# Mutating a minibinder against Aquabacterium ribonuclease HI

The target is ribonuclease HI from Aquabacterium, a member of the enzyme family that cleaves the RNA strand of RNA–DNA hybrids.

Target sequence: MSDVSLWQLACDGSAVPNPGRQGLAAVLRSPSGERHAQALAWPSSGCNNEAELRALMLGLAMAQAHGARQLQIQTDSSVLVDQLADGRIPTIQRLLPLLQEALNALAGFDQIQWLWVPRHRNAEADALARGVHGLGPKPGRAVGSKKKRRKL

The starting design is a 73-residue minibinder: MLLAIRRGDYRLIMVPQSDNRAIVLLSVREGREINQYKPEVEYDVESLRELARRLFEAFIRAMEEEERRRRRQ

The predicted pose of the binder on its target:
Amino acid sequence: MSDVSLWQLACDGSAVPNPGRQGLAAVLRSPSGERHAQALAWPSSGCNNEAELRALMLGLAMAQAHGARQLQIQTDSSVLVDQLADGRIPTIQRLLPLLQEALNALAGFDQIQWLWVPRHRNAEADALARGVHGLGPKPGRAVGSKKKRRKL
Amino acid sequence: MLLAIRRGDYRLIMVPQSDNRAIVLLSVREGREINQYKPEVEYDVESLRELARRLFEAFIRAMEEEERRRRRQ
């Protein structure tokens, strides 16, 4: 018996500007607490929702590669939870292929626990994703003051 | 192409694959948590929607029975 079989995944993705450069981050923790993290820029432009889905798929691929069968997914994206777990299929046709890819990846696991969290409780994944865009430490959480970088 | 069924806190999402096969994800919402499961099911394409409804109803019954069993303990 393994009394620790639940892996933990936190993911975050954003397009800066939106639409634009997609920054993806995923942090995976084993049941024993071993940390694995990846961050990268996606090679094509997209919107925030595409980046969130791709960041999730990055994290799912990481979890699969480590042999995870039971996975808790932490996200600050209500779009991911609503559309992949809560049965609120979007009307935006251009996202459907990516949603299907994500659902196919989710089906590779025996059980998924989805946990929506506010952004400040997803800070590690958020910081990694921000690093992809070259956004250094900020004095506060004033997201509006950082929108100037989206023009670049 | 995608089928979603929602009833109370229960969800089914189905993605047809090819022939008579589909991916089925079954979920139960508890506040901010959603627990999602994959059943193994073989499908007849002509009856996919009806099979999805039957699977969904069976899932709900099983989850409700499990909840009652836990409360007795």

The site on the target combines helical residues (Leu84, Ala85, Leu103, Ala107), a loop running from Asp86 to Ile89, and an exposed strand from Gln111 to Leu115. The binder lays a four-stranded sheet across it, pairing its fourth strand with the target's strand.

All structures and outcomes here come from a structural model, so they are plausible predictions that no experiment has checked. Each step mutates the working design, the best so far, and is compared with it. Mutated residues always belong to the binder.

## Step 1: Leu2→Thr, Arg11→Trp, Ile34→Met

Leu2, near the binder's N-terminus, rests on the target's Ile89 and Leu103. Arg11, in the second strand, forms a salt bridge with target Asp86 and a hydrogen bond to its backbone. Ile34, in the fourth strand, pairs with the backbone of target Trp114 and lies against that residue, Ala85 and Asp86.

The combination is predicted to be strongly deleterious and is discarded. The variant has no reliable binding pose. Losing a charge pair and shrinking a hydrophobic anchor could both matter, but their effects cannot be separated.

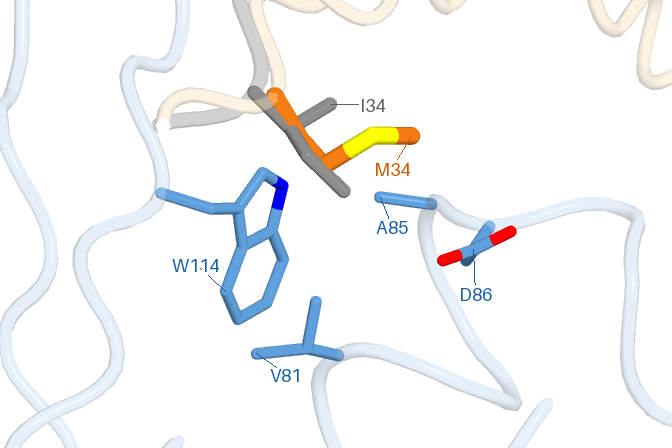
Ile34→Met beside target Ala85, Asp86 and Trp114, with the old side chain gray, the new one orange and target residues blue. Dashes in these pictures mark polar contacts in a single prediction; only those that persist from model to model count as bonds in the text.

## Step 2: Arg6→Asp, Ser27→Phe, Arg32→Leu

Arg6, in the first strand, hydrogen-bonds to the backbone of target Asp86 and lies along Gly87 and Arg88. Ser27, in the third strand, bonds to the backbone of target Ala85, while Arg32 leans on target Trp116 from a loop.

Predicted affinity falls sharply, and the model cannot place the binder with confidence. Aspartate would bring negative charge near Asp86, and phenylalanine would put a bulky ring where a small hydroxyl fits, so either may contribute. None of the mutations is kept.

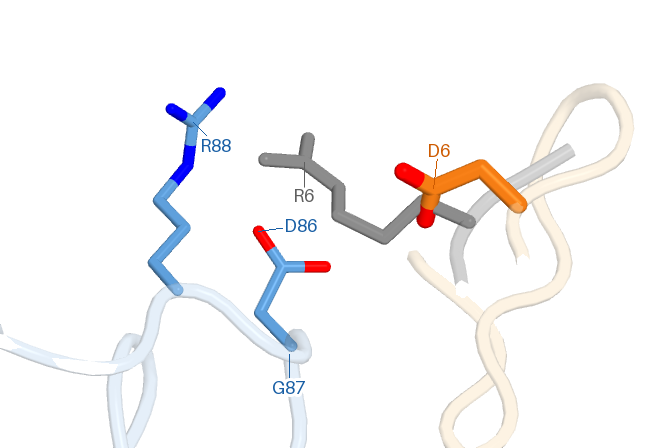
Arg6→Asp near target Asp86, Gly87 and Arg88, with the variant overlaid on the earlier design's pose.

## Step 3: Met1→Lys, Gln36→Ile, Lys38→Arg

Met1 only grazes target Gln100. Gln36, in the fourth strand, pairs with the backbone of target Ile112 and hydrogen-bonds to Trp114 and the backbone of Leu84. Lys38 touches target Ala107 and sits near the like-charged Arg69.

This variant is a far poorer predicted binder and is dropped. No dependable pose emerges. Isoleucine cannot make glutamine's side-chain hydrogen bonds, which makes position 36 a reasonable, unproven suspect.

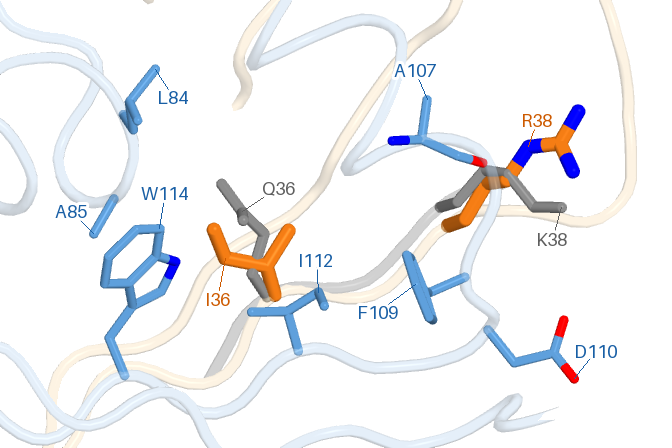
Gln36→Ile and Lys38→Arg among target Leu84, Ala107, Ile112 and Trp114.

## Step 4: Arg32→Val

Arg32, in the loop joining the third and fourth strands, now changes alone. Its partner on the target is Trp116.

Valine is expected to hurt badly, so arginine stays. The model again settles on no convincing complex. One possibility is that valine, which branches next to the backbone, resists the shape this loop needs.

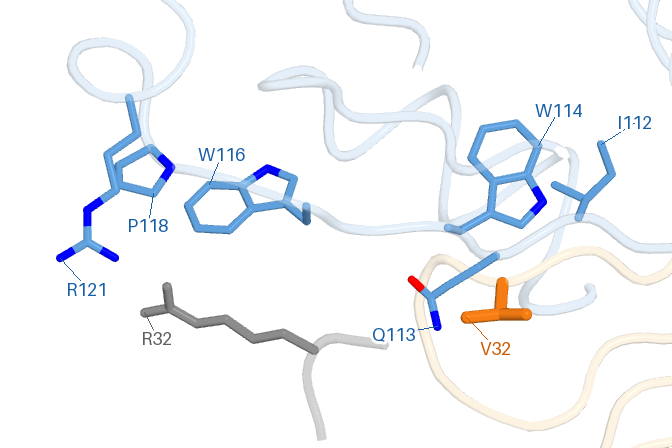
Arg32→Val near target Trp116, Pro118 and Arg121, with the variant superposed on the earlier design's pose.

## Step 5: Arg32→Gly

The same arginine, lying against target Trp116, is replaced by a residue with no side chain.

The mutation is predicted to be beneficial and enters the working design. Gly32 only brushes target Leu115. Elsewhere, binder Arg6 gains a salt bridge with Asp86 and binder Gln17 a hydrogen bond to Asn104, although Arg29 loses its bridge to Asp86 and Ile13 its contact with Leu84 and Ala85.

The Trp116 contact thus looks dispensable. The loop probably favors a conformation that glycine adopts easily, arginine tolerates and valine resists.

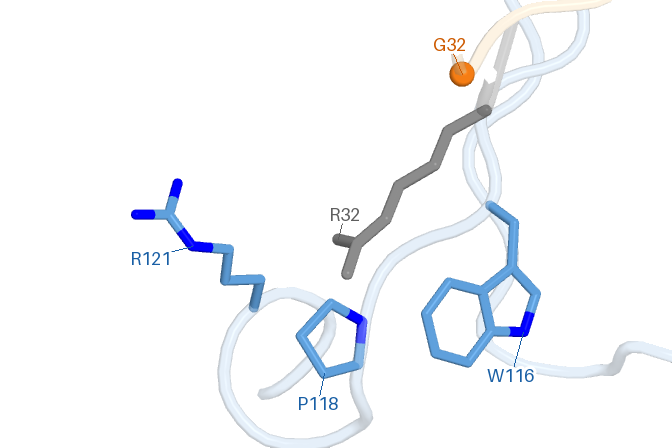
Arg32→Gly with target Trp116, Pro118 and Arg121.

## Step 6: Arg6→Gln, Arg11→Gly, Ile13→Val

Both arginines form salt bridges with target Asp86 and hydrogen-bond to its backbone. Ile13, in the second strand, covers target Gly87 and Leu103.

Together the mutations are predicted to be highly deleterious, and they are rejected. Gln6 merely rests against Asp86, Gly11 makes no lasting contact, and Val13 retains only Leu103. Binder Arg29 regains its salt bridge, but that apparently cannot offset the thinner coverage of the target's loop.

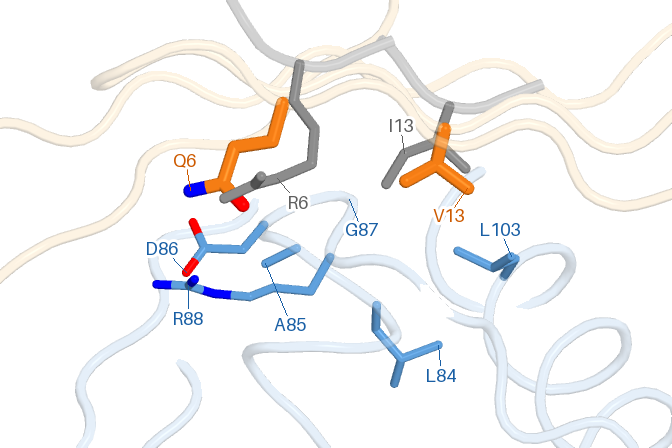
Arg6→Gln and Ile13→Val facing target Asp86, Gly87, Arg88 and Leu103.

## Step 7: Met1→Gln, Glu33→Ile, Pro39→Ile

Met1 and Pro39 have no persistent target contact. Glu33, in the fourth strand, lies against target Gln113 and hydrogen-bonds to it.

Predicted affinity rises, and all three mutations are carried forward. Ile33 keeps the packing on Gln113 without the hydrogen bond, while Gln1 and Ile39 stay off the target. Contact between binder Ile13 and target Leu84 returns, as does the Arg29 salt bridge.

Isoleucine favors strands, whereas proline lacks the backbone NH used in sheet pairing. A steadier fourth strand may explain the gain, though no single mutation can be credited.

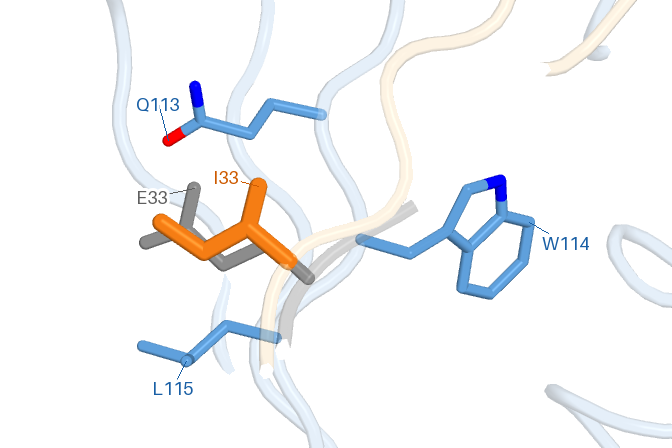
Glu33→Ile alongside target Gln113, Trp114 and Leu115.

## Step 8: Ile13→Leu, Gln17→Val, Gln36→Glu

Ile13 sits against target Leu84, Ala85, Gly87 and Leu103. Gln17 hydrogen-bonds to target Asn104, and Gln36 bonds to Leu84, Ile112 and Trp114.

The result is a much poorer predicted binder, with no trustworthy pose, and it is set aside. Glutamate matches glutamine's shape, but it carries a charge and cannot donate a side-chain hydrogen bond to a backbone carbonyl. That may be costly here, although the other mutations could share the blame.

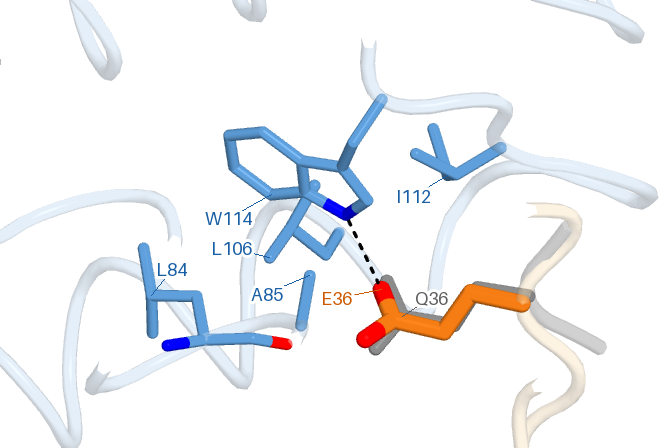
Gln36→Glu amid target Leu84, Ile112 and Trp114.

## Step 9: Arg11→Glu, Leu25→Ile, Ile34→Val

Arg11 pairs with target Asp86. Leu25, in the third strand, touches target Leu103, and Ile34 nestles against Ala85 and Trp114.

These mutations are expected to hurt severely and are not retained. The binder's placement becomes uncertain. Turning the attraction to Asp86 into repulsion is the most obvious explanation, but the subtler hydrophobic changes are not tested separately.

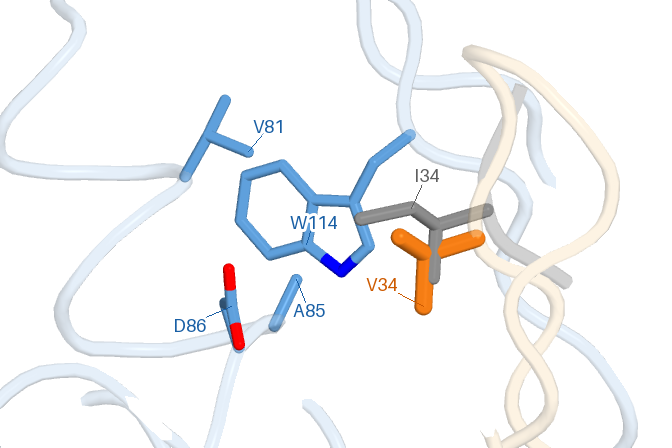
Ile34→Val next to target Val81, Ala85 and Trp114.

## Step 10: Ile13→Phe, Ile23→Ser, Tyr37→Thr

Ile13 covers the target patch around Leu84 and Leu103. Ile23, in the third strand, contacts target Ala107, and Tyr37, in the fourth, lies on Gln111.

Predicted affinity falls steeply, leaving the working design unchanged. Phe13 reaches the same partners as isoleucine, Ser23 scarcely meets Ala107, and Thr37 hydrogen-bonds to Gln111. Binder Leu2 loses Ile89, and the hydrogen bonds from binder Gln17 and Asn35 disappear. The larger ring may shift the sheet, or serine may weaken its packing.

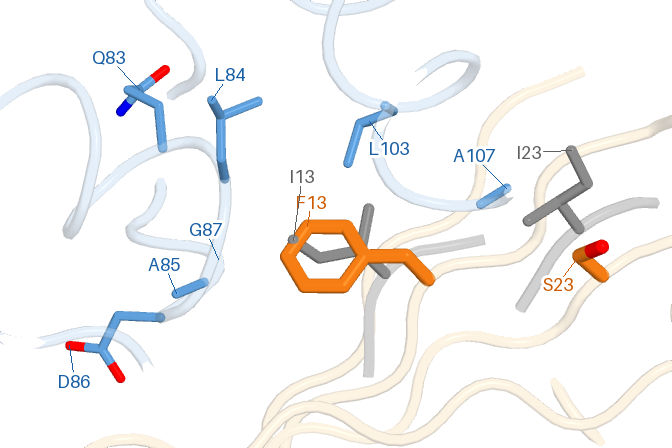
Ile13→Phe and Ile23→Ser opposite target Leu84, Gly87, Leu103 and Ala107.

## Step 11: Arg6→Lys

Arg6 engages both the charge and the backbone of target Asp86 while lying along Gly87 and Arg88.

Although it preserves the charge, lysine is predicted to be deleterious, and arginine remains. Lys6 loses those interactions yet stays near the positive Arg88, and binder Ser27 loses its bond to Ala85. Arginine's broad, flat guanidinium group probably provides a reach and bonding geometry that a single amino group cannot.

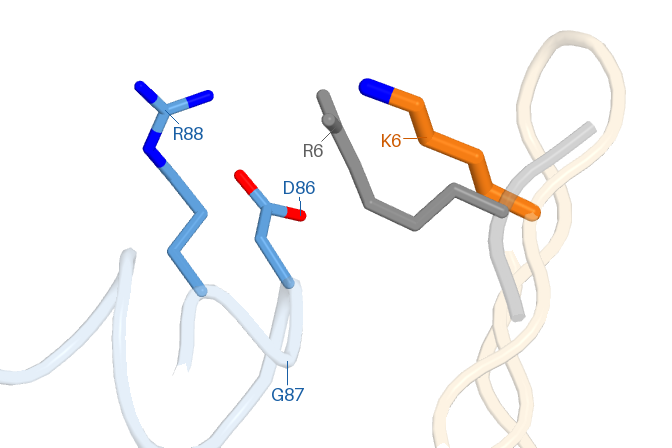
Arg6→Lys beside target Asp86, Gly87 and Arg88.

## Step 12: Tyr37→Glu

Tyr37 rests its ring on Gln111 of the target's strand.

The mutation is predicted to be neutral and is not adopted. Glu37 makes only glancing contact with target Asp110 and Gln111. Binder Lys38 gains a hydrogen bond to the backbone of Ala107, while Arg29 loses its salt bridge. The ring seems to contribute little.

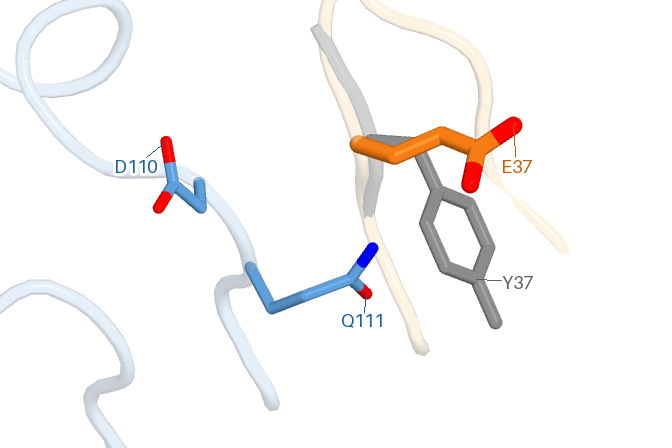
Tyr37→Glu near target Asp110 and Gln111.

## Step 13: Leu25→His

Leu25 faces a target helix from the third strand, touching only Leu103.

The histidine variant is a better predicted binder and becomes the working design. His25 packs against target Leu103, Leu106 and Ala107 and hydrogen-bonds to the backbone of Leu103. Its ring probably suits this spot because it covers nonpolar surface while offering a polar nitrogen to the helix backbone.

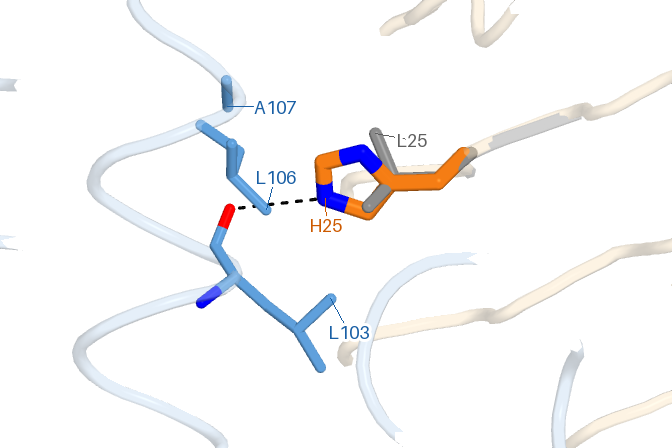
Leu25→His against target Leu103, Leu106 and Ala107.

## Step 14: Lys38→Pro

Lys38, in the fourth strand, leans on target Ala107.

Predicted affinity is essentially unchanged, and lysine is retained. Pro38 also touches Ala107, while small gains and losses occur elsewhere. The positive charge appears unnecessary, and this position may lie far enough beyond the paired stretch of strand to tolerate proline.

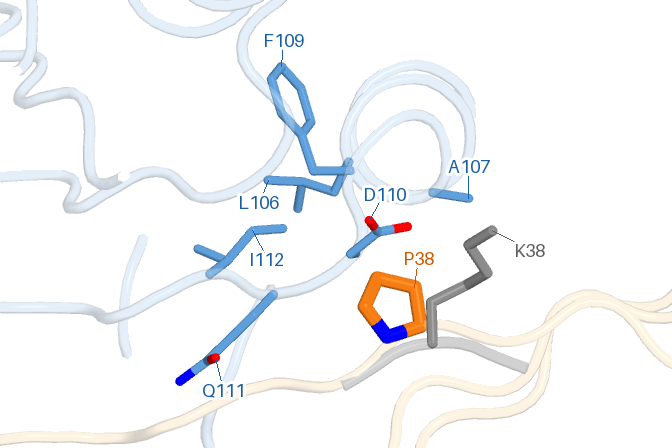
Lys38→Pro near target Ala107, Phe109 and Asp110.

## Step 15: Glu40→Phe

Glu40, farther along the fourth strand, has no steady partner on the target.

Phenylalanine is expected neither to help nor to hurt, so it is left out. Phe40 reaches target Ala107, binder Ile23 picks up Asn104, and binder Lys38 bonds to the backbone of Phe109. These additions may be too peripheral to matter.

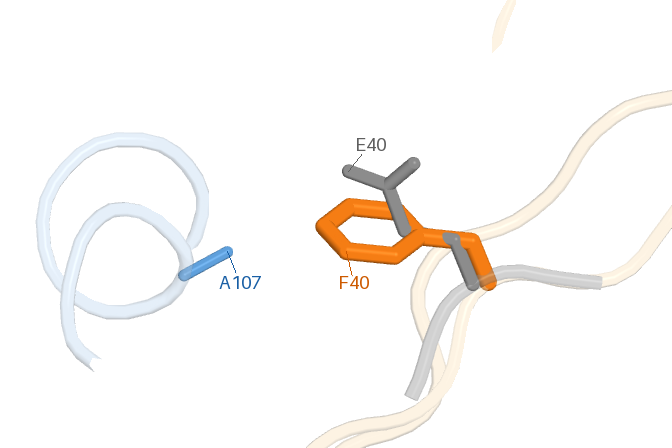
Glu40→Phe with target Ala107.

## Step 16: Glu64→Arg

Glu64 lies in the binder's helix, out of contact with the target.

The charge reversal is predicted to be neutral and is not carried forward. Arg64 makes no contact either, which likely explains the indifference.

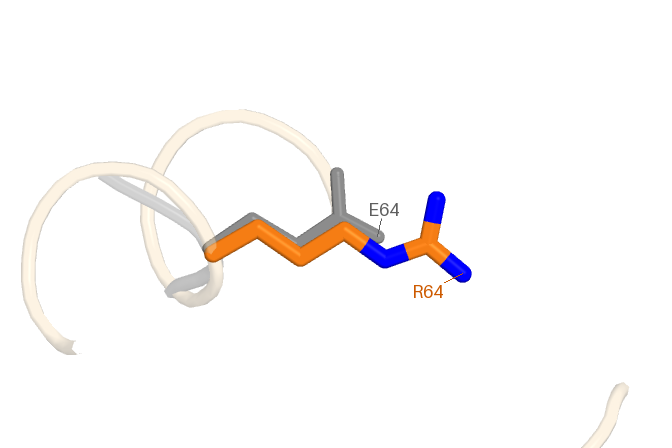
Glu64→Arg, with no target residue close enough to draw.

## Step 17: Ser18→Pro

Ser18, in the second strand, makes no sustained contact with the target.

Predicted affinity falls, and serine stays. Pro18 also lies clear of the target, so contacts do not explain the loss. Proline may distort the binder's own strand.

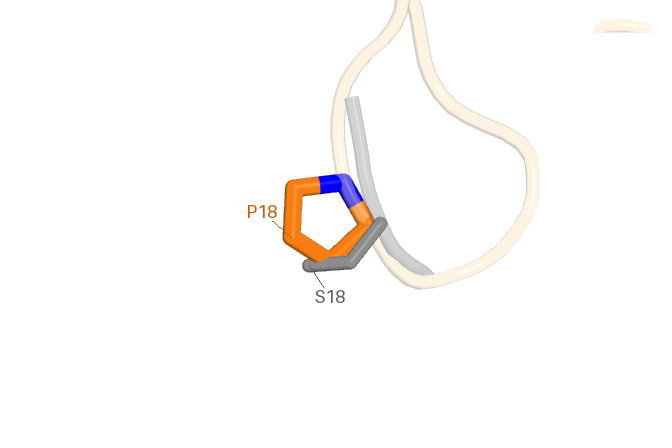
Ser18→Pro, with no target residue near enough to show.

## Step 18: Leu2→Arg

Leu2 now fits against the target's Ile89, Leu99, Gln100 and Leu103.

Arginine is expected to hurt and is rejected. Arg2 leaves that patch, touching target Pro90 and hydrogen-bonding to Gln83 and the backbone of Arg88. These polar contacts probably do not repay the loss of hydrophobic burial.

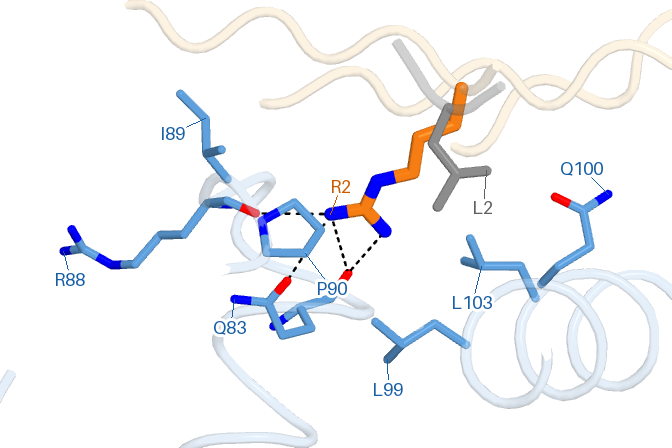
Leu2→Arg among target Gln83, Arg88, Ile89, Pro90, Leu99 and Leu103.

## The final design

The best design overall is the one from step 13, carrying Met1→Gln, Leu25→His, Arg32→Gly, Glu33→Ile and Pro39→Ile. It is a far better predicted binder than the starting design, and its interface is modelled with confidence.

Final sequence: QLLAIRRGDYRLIMVPQSDNRAIVHLSVREGGIINQYKIEVEYDVESLRELARRLFEAFIRAMEEEERRRRRQ

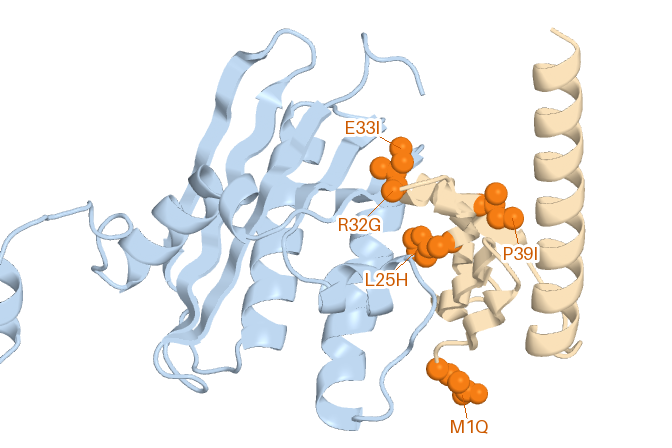
The final complex, with the target pale blue, the binder pale orange and side chains that differ from the start as orange spheres.

## What this target wants from a binder

At the target's Asp86 loop, the predictions favor arginines. Binder Arg6, Arg11 and Arg29 pair with Asp86, and even lysine is a poorer choice at position 6. Beside them, the small Ser27 bonds to the backbone of target Ala85.

Around target Leu103, the model favors hydrophobic cover from binder Leu2 and Ile13, with His25 supplying both packing and a hydrogen bond. Along the target's strand, binder Ile34 and Gln36 pair with Trp114 and Ile112, supported by glycine in the preceding loop. The cases for Arg11, Ile13, Ser27, Ile34 and Gln36 rest on contacts and combined mutations, so they are less certain, and Arg29 is never mutated.

The predictions argue against arginine at binder position 2, proline at 18, valine at 32 and, more tentatively, acidic residues facing Asp86. Positions 37, 38, 40 and 64 accept the substitutions tried, with no predicted gain.